# Side chains at the interface of a glyoxalase-family protein and a minibinder

The target is a glyoxalase/bleomycin resistance protein/dioxygenase from Bacillaceae: MAGHASEELSKGGKKSTTDIKKDGAILPEIGTVFIPVQDIRQGAMWYSRLLAVPYKEEFPHDHLYILPLSGVNIVLDSKRYNQESIYKNPVFHLNTNDIHEAYLQVQEMEAGWIGSIEHGHYFSFQDPDGNMLMICQC

The starting design is a 66-residue minibinder: GPLTARERALELTHAALQNGENEAEFTAEEAAALREIAARLKGSKRKLVLEDVDGRLRFRFREVPQ

Predicted complex (target, then binder):
């Protein structure tokens, strides 16, 4: 389930929205998270391995890749890539059922800096292009 | 609750890595758990392996040959 947060993050985002009439021009939902990557094929392969989802050789407009996730879509975008556009701090987190196993999985991959497991349930690390990511066992 | 052998193996490995070490003493049950975890990992750069060095089990990451 999307929406789990670390012990340090608020869990107050669980609201019933089923009966609320939506009055605004902007919907209260997140559509897509974009991640800038230098090479769209290499990024797609790396993230597919990280998330254990099937890789497909399919790149809309030659620079996008849609990861087949449940919930909020993650789209890789090679036209967004430059040193100013990569994530310097985590903006979202990925989930795991076992933070220590996730840690070892990342240690086996071509990653940048890898932080320590904090409070027993999350750590940050960099993908090959320097984007700061976070994995949480929430 | 008390840590399982799996949890102990994982915590020992994490602590060693944070100290720049590639060795920890594992009981037989801890080593077995770590081997099972290592077999499921899907890294393409390097692989976690366990080695028996003078009666002590140690771990390291070995580069995957190109």
């Amino acid at each position: 389930m999307a929406g789990h947060a670390s012990e340090e993050l608020s869990k107050g985002g669980k609201k019933s929205t089923t009966d609320i009439k939506k009055d605004g021009a902007i919907l209260p939902e997140i559509g897509t998270v974009f991640i800038p990557v230098q090479d769209i094929r290499q990024g797609a392969m790396w993230y597919s391995r990280l998330l254990a989802v099937p890789y497909k050789e399919e790149f809309p407009h030659d620079h996008l890749y849609i990861l087949p996730l449940s919930g909020v879509n993650i789209v890789l975008d090679s036209k967004r890539y430059n040193q100013e556009s990569i994530y310097k701090n985590p903006v979202f987190h990925l989930n795991t059922n076992d933070i220590h196993e996730a840690y070892l999985q990342v240690q086996e991959m071509e990653a940048g800096w890898i932080g320590s497991i904090e409070h027993g349930h999350y750590f940050s690390f960099q993908d090959p292009d320097g984007n700061m990511l976070m994995i949480c066992q929430c | 609750g008390p840590l399982t052998a799996r949890e102990r193996a994982l915590e020992l490995t994490h602590a060693a890595l944070q100290n720049g070490e590639n060795e920890a003493e594992f009981t037989a049950e801890e080593a077995a758990a770590l081997r099972e975890i290592a077999a499921r990992l899907k890294g393409s750069k390097r692989k976690l392996v366990l080695e028996d060095v003078d009666g002590r089990l140690r771990f390291r990451f070995r580069e995957v040959p190109q």

The site centres on the target helix carrying His100, Glu101, Tyr103, Leu104, Gln105, Gln107 and Glu108, flanked by target Arg49, Ser116 and Ile117. The binder meets it with two helices, a loop spanning residues 41 to 45, and two strands. None of these binders was made or assayed; structures and outcomes alike are computed.

Each mutant is built on the running best, initially the starting design, and compared with it. Residues belong to the binder unless marked as the target's.

## 1. p.Glu11Val

Problem: Would you expect p.Glu11Val to loosen the binder's hold on the target?

Solution: Yes, the predicted hold loosens greatly. Glu11, in the first helix, only grazes target His100, yet the mutant has no reliable bound pose. So slight a contact does not explain the loss, though valine's reluctance to form helices may contribute.

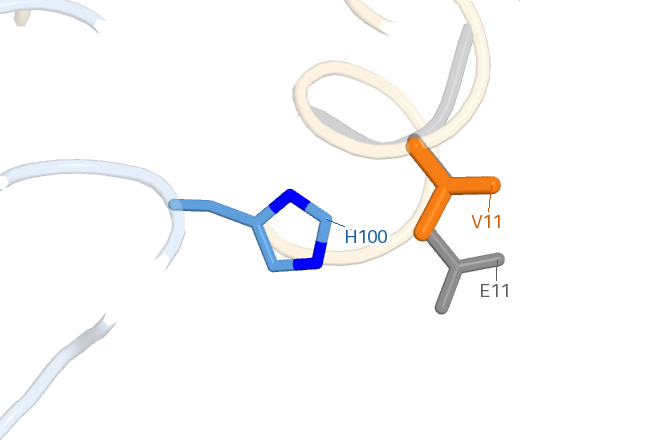
The p.Glu11Val mutant is laid onto the earlier pose, with the old side chain gray, the new one orange and target His100 blue. These views use one predicted model apiece and draw its polar contacts as dashes; the text counts only contacts that most of the models share.

## 2. p.Leu17His

Problem: What is p.Leu17His likely to do to binding?

Solution: It is predicted to diminish binding sharply. Leu17, in the first helix, lightly brushes target Tyr103 and Leu104; with histidine, the binder's placement becomes uncertain. A polar ring may suit these hydrophobic neighbours poorly.

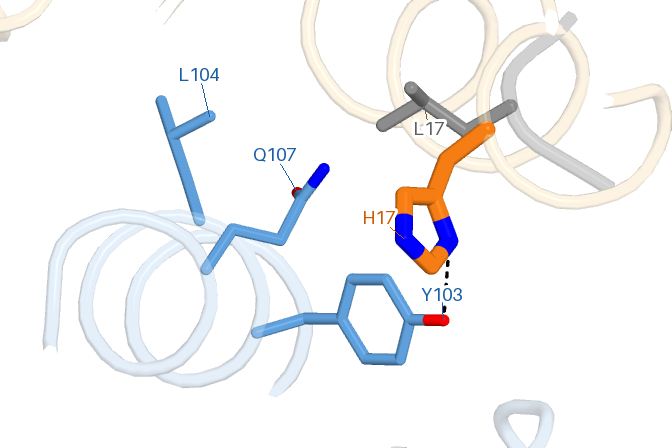
The p.Leu17His change is shown with target Tyr103, Leu104 and Gln107.

## 3. p.Lys47Glu and p.Phe61Leu

Problem: After p.Lys47Glu and p.Phe61Leu, how well does the binder bind?

Solution: Far less well, by prediction, and no convincing complex emerges. In the running best, Lys47 on the first strand forms a salt bridge with target Glu108, while Phe61 on the second rests against target Gln107 and Glu108. Glutamate could turn attraction into repulsion, and leucine offers less packing surface, but their effects cannot be separated here.

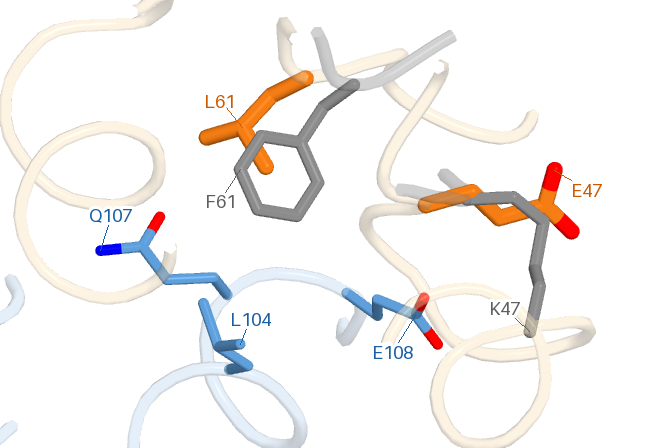
The p.Lys47Glu and p.Phe61Leu changes are overlaid on the earlier pose beside target Leu104, Gln107 and Glu108.

## 4. p.Lys42Arg

Problem: Characterise the effect of p.Lys42Arg on binding.

Solution: Favourable: predicted binding improves, and this mutant becomes the running best. In the loop, the Lys42 backbone hydrogen-bonds to target Arg49 and Gln105. Arg42 keeps only the latter bond but adds packing against target Ala52, and Ser44 gains a backbone-to-backbone hydrogen bond with target Glu108. Arginine's longer reach and flat guanidinium group may help seat the loop.

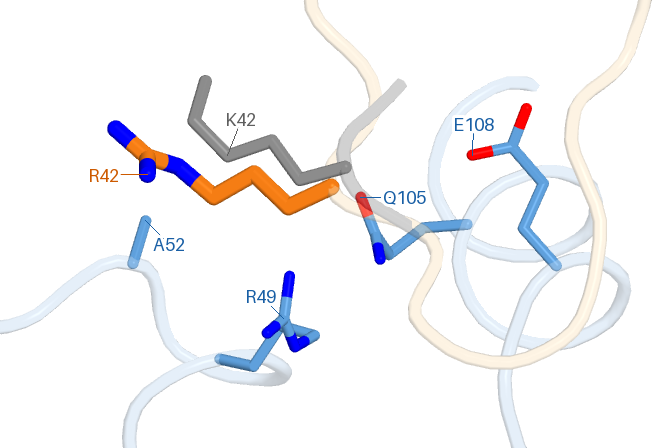
The p.Lys42Arg change is shown with target Arg49, Ala52, Gln105 and Glu108.

## 5. p.Lys47Tyr

Problem: True or false: p.Lys47Tyr would cost the binder some of its binding.

Solution: True; the predicted loss is large. Lys47 lies against target Glu108 and pairs with its charge, whereas the tyrosine mutant finds no dependable pose. A neutral ring cannot form that salt bridge, which suggests that the positive charge matters.

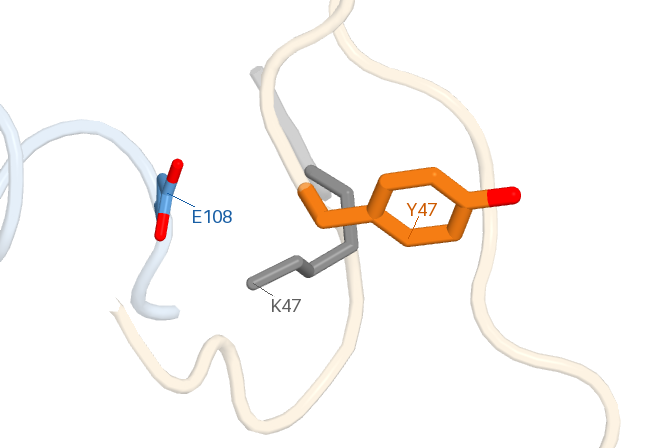
The p.Lys47Tyr change is shown with target Glu108.

## 6. p.Lys45Leu

Problem: In brief, what is the expected effect of p.Lys45Leu on binding?

Solution: It is expected to diminish binding greatly. Lys45, in the loop, shares a backbone-to-backbone hydrogen bond with target Glu108 and lies against target Met109 and Glu110. Leucine leaves the complex poorly defined, perhaps because a branched hydrophobic group suits this acidic patch less than a flexible, positive one.

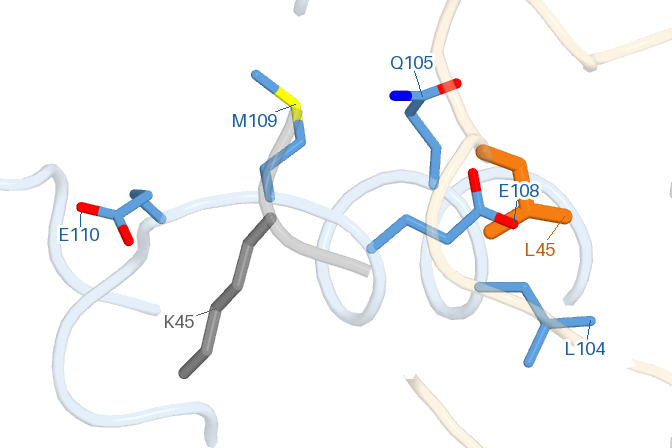
The p.Lys45Leu change is overlaid on the earlier pose near target Glu108, Met109 and Glu110.

## 7. p.Leu17Trp

Problem: Would you expect p.Leu17Trp to loosen the binder's hold?

Solution: Yes, the modelled hold is far weaker. In the running best, Leu17 now nestles against target Tyr103 and Gln107, while the mutant cannot be placed with confidence. Tryptophan is largely hydrophobic too, so its bulk and rigid shape are the likelier trouble.

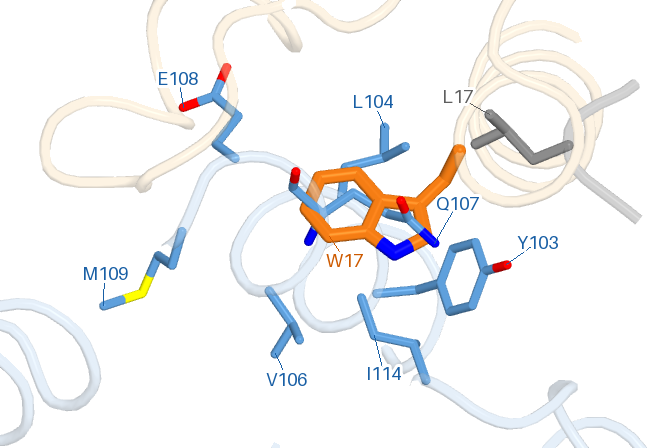
The p.Leu17Trp change is overlaid on the earlier pose amid target residues including Tyr103, Leu104 and Gln107.

## 8. p.Leu17His

Problem: With Arg42 now present, what is p.Leu17His likely to do to binding?

Solution: Again, it is predicted to diminish binding sharply. Leucine's packing against target Tyr103 and Gln107 gives way to an uncertain pose. The same outcome in both backgrounds suggests that the altered loop cannot compensate for a poor fit here.

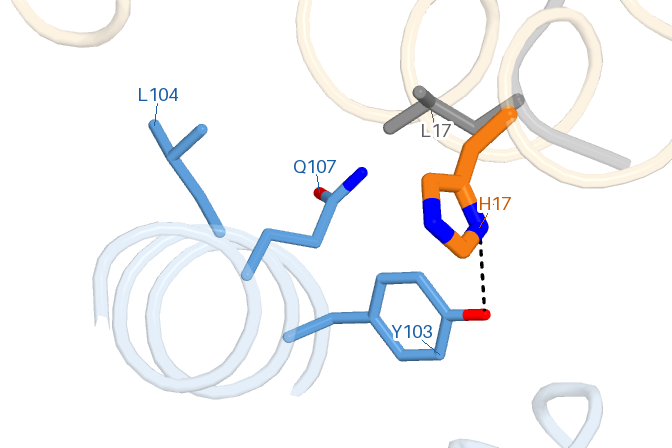
The p.Leu17His change appears beside target Tyr103, Leu104 and Gln107.

## 9. p.His14Leu

Problem: After p.His14Leu, how well does the binder bind?

Solution: Much less well than before, according to the prediction. His14, in the first helix, sits against target His100, Tyr103 and Ile117; with leucine, no trustworthy arrangement appears. Leucine's forked side chain may fit awkwardly in a space that accepts a flat ring, which need not mean that the ring itself is required.

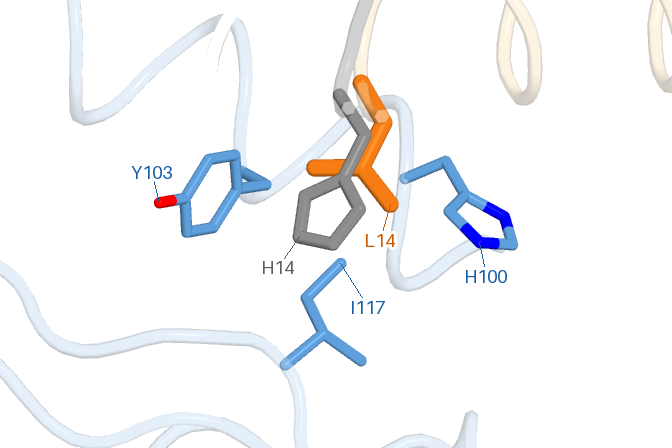
The p.His14Leu change is shown with target His100, Tyr103 and Ile117.

## 10. p.Lys47Ser

Problem: Characterise the effect of p.Lys47Ser on binding.

Solution: Unfavourable: computed binding suffers heavily, and the pose is in doubt. Serine has neither the length to copy lysine's packing against target Glu108 nor the charge for its salt bridge. Since small serine and large tyrosine both fare badly, lost charge pairing seems a better explanation than crowding.

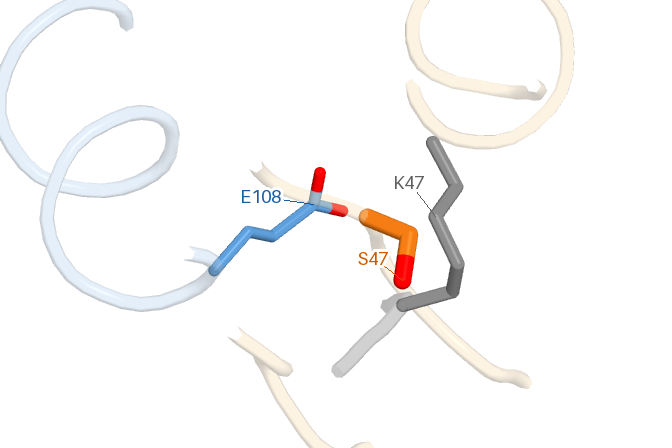
The p.Lys47Ser change is overlaid on the earlier pose beside target Glu108.

## 11. p.Leu17Tyr and p.Arg42Asp

Problem: True or false: p.Leu17Tyr with p.Arg42Asp would cost the binder some binding.

Solution: True; predicted binding falls steeply, leaving no clear pose. In the running best, Leu17 meets target Tyr103 and Gln107, and Arg42 touches target Ala52 while its backbone bonds to target Gln105. Tyrosine puts another ring at position 17, and aspartate brings a short, negative side chain near an acidic helix. Either or both could be responsible.

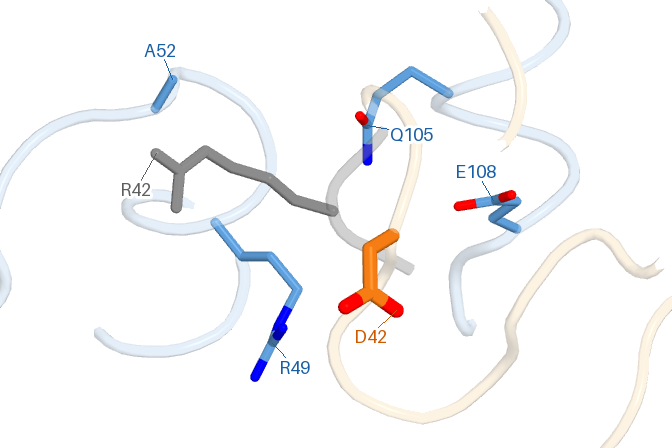
The p.Arg42Asp change is overlaid on the earlier pose with target Arg49, Ala52, Gln105 and Glu108.

## 12. p.Glu11Arg and p.Arg46Met

Problem: Briefly, what is the expected effect of p.Glu11Arg with p.Arg46Met?

Solution: The pair is expected to diminish binding greatly, and no reliable interface emerges. Glu11 only skims target His100. Arg46, on the first strand, hydrogen-bonds to the side chain and backbone of target Gln107, and both packs against target Glu108 and bonds to it backbone to backbone. Methionine lacks arginine's side-chain hydrogen-bond donors, a plausible cause, but the charge reversal at position 11 may matter too.

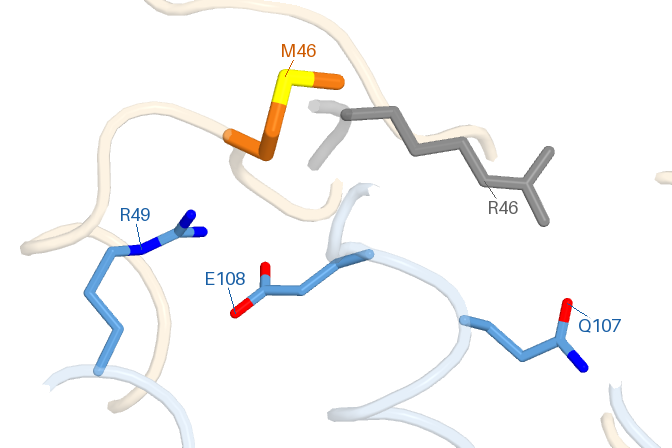
The p.Arg46Met change is shown with target Arg49, Gln107 and Glu108.

## 13. p.Ile37Val

Problem: Would you expect p.Ile37Val to loosen the binder's hold?

Solution: No, the predicted hold tightens, and Val37 joins Arg42 in the running best. From the second helix, isoleucine and valine both rest against target Glu101, so the contacts do not explain the gain. A side chain smaller by one carbon may simply settle more comfortably.

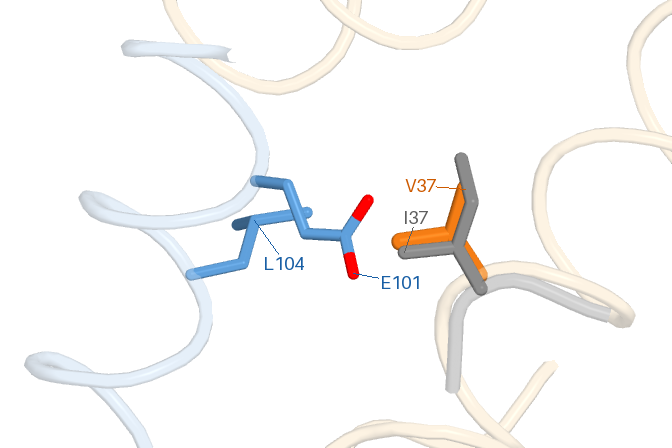
The p.Ile37Val change is shown with target Glu101 and Leu104.

## 14. p.Leu41Phe

Problem: What is p.Leu41Phe likely to do to binding?

Solution: It is predicted to weaken binding severely. Leu41, in the loop, tucks against target Leu104, Gln105 and Glu108, across neighbouring turns of the helix. With phenylalanine, the binder's position is unresolved. The ring preserves hydrophobicity but may be too large for this spot.

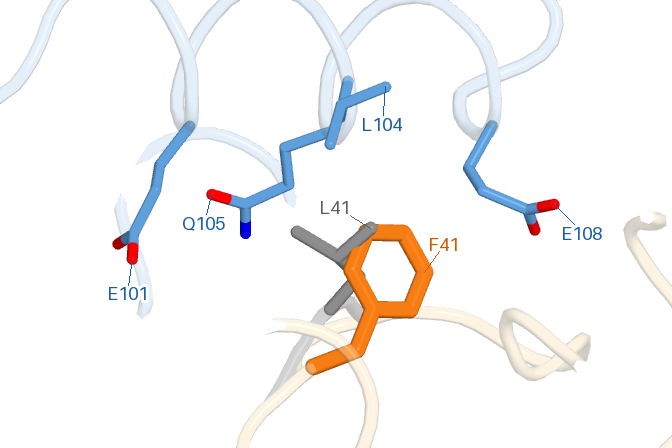
The p.Leu41Phe change is shown with target Glu101, Leu104, Gln105 and Glu108.

## 15. p.Arg46Thr

Problem: After p.Arg46Thr, how well does the binder bind?

Solution: Far less well, as modelled. Arg46 hydrogen-bonds to target Gln107 and Glu108 and lies against the latter, whereas the mutant has no credible pose. Threonine retains the backbone groups, but is probably too short to reproduce arginine's side-chain contacts.

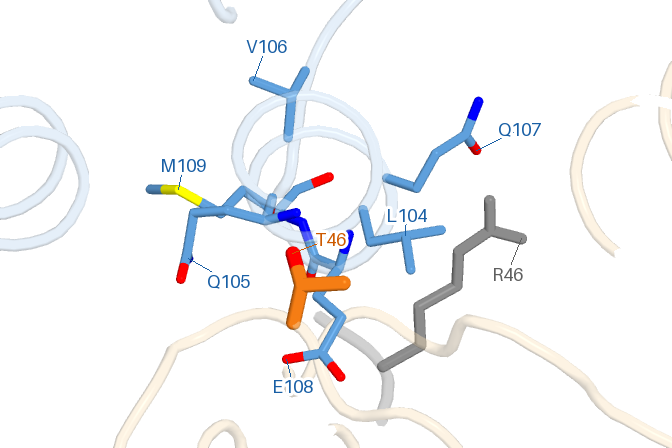
The p.Arg46Thr change is overlaid on the earlier pose near target residues including Gln107 and Glu108.

## 16. p.His14Ala and p.Ala38Val

Problem: Characterise the joint effect of p.His14Ala and p.Ala38Val on binding.

Solution: Favourable: predicted binding improves, and both changes enter the running best. Ala14 still meets target His100 and Tyr103, but gives up histidine's packing against target Ile117 and the hydrogen bond to that residue's backbone. In the second helix, Ala38 scarcely reaches target Glu108, and Val38 makes no consistent target contact.

Elsewhere, Leu10 shifts from target His100 to target Glu101, Thr13 gains packing against target Leu104, and Gln18 does so against target Tyr103. Arg40 loses its salt bridge with target Glu101. The small alanine may let the first helix resettle, while valine may act within the binder, but neither change can be credited alone.

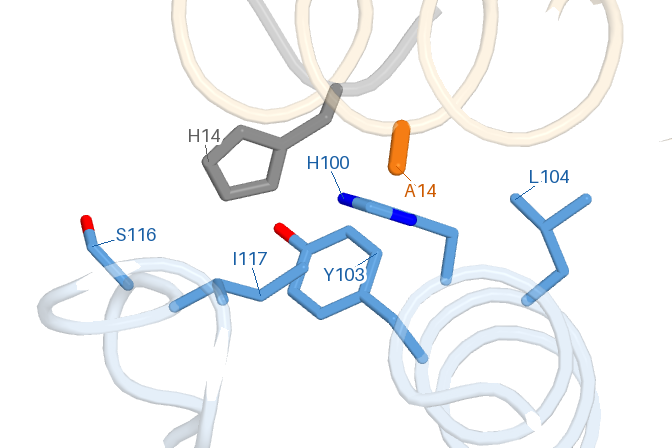
The p.His14Ala change is shown with target His100, Tyr103, Leu104, Ser116 and Ile117.

## 17. p.Leu10Ser

Problem: True or false: p.Leu10Ser would cost the binder some binding.

Solution: True; the computed loss is large. Leu10, in the first helix, leans on target Glu101, and the serine mutant has no well-defined placement. Even glutamate offers a nonpolar stalk for packing, which small, polar serine probably cannot cover.

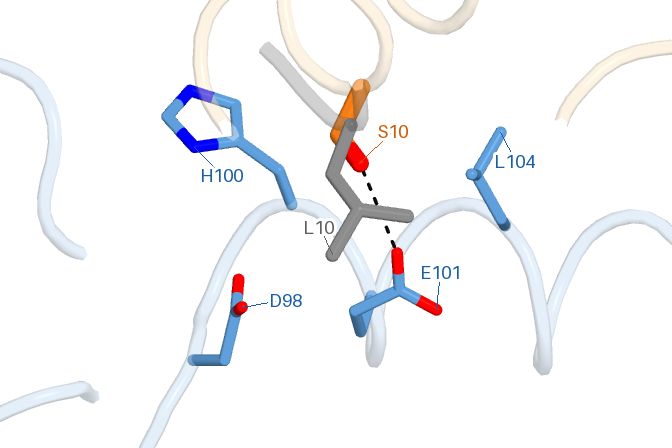
The p.Leu10Ser change is shown with target Asp98, His100, Glu101 and Leu104.

## 18. p.Leu41Ile

Problem: What is the expected effect of p.Leu41Ile?

Solution: It is expected to diminish binding greatly. Leucine's fit against target Leu104, Gln105 and Glu108 gives way to an uncertain complex. Isoleucine is the same size but branches nearer the backbone, so this position appears to select for shape.

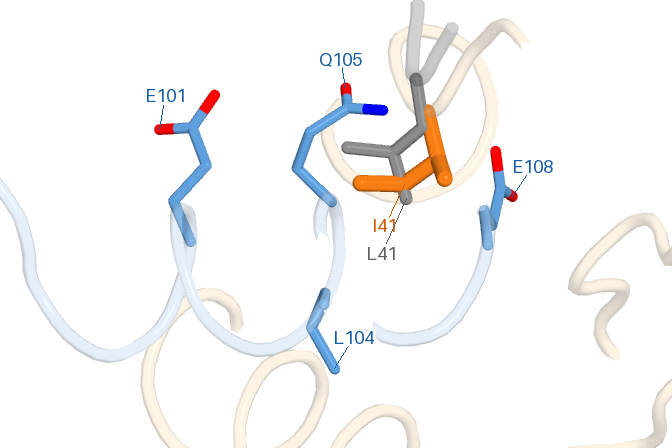
The p.Leu41Ile change is overlaid on the earlier pose with target Glu101, Leu104, Gln105 and Glu108.

## What this target wants from a binder

The overall best is mutant 16, which carries p.His14Ala, p.Ile37Val, p.Ala38Val and p.Lys42Arg: GPLTARERALELTAAALQNGENEAEFTAEEAAALREVVARLRGSKRKLVLEDVDGRLRFRFREVPQ

It is predicted to bind far better than the starting design, with a confidently modelled interface.

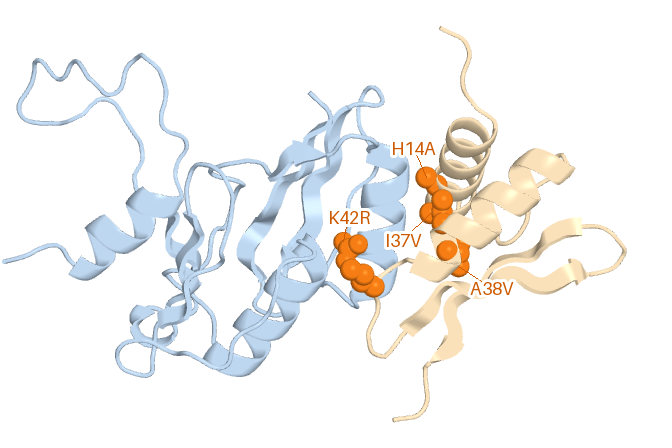
The whole final complex shows the target in pale blue and the binder in pale orange, with side chains that differ from the start as orange spheres.

Around target Glu108, the predictions favor a positive partner and backbone hydrogen bonds: Lys47 supplies the salt bridge, and Gly43 and Leu48 the backbone bonds. They also favor long, basic side chains nearby. In the final design, Arg42 bonds to the backbones of target Arg49 and Leu50, Lys45 lies against target Glu110, and Arg46 bonds to the backbone of target Gln107.

Along the target helix, the predictions favor aliphatic side chains of particular shapes: leucine at binder positions 10, 17 and 41, valine at 37, and alanine at 14 when paired with valine at 38. Glu11, beside target His100, is best retained.

They argue against rings at binder position 17, phenylalanine or isoleucine at 41, leucine at 14, serine at 10, and removing the positive side chains at 45 to 47.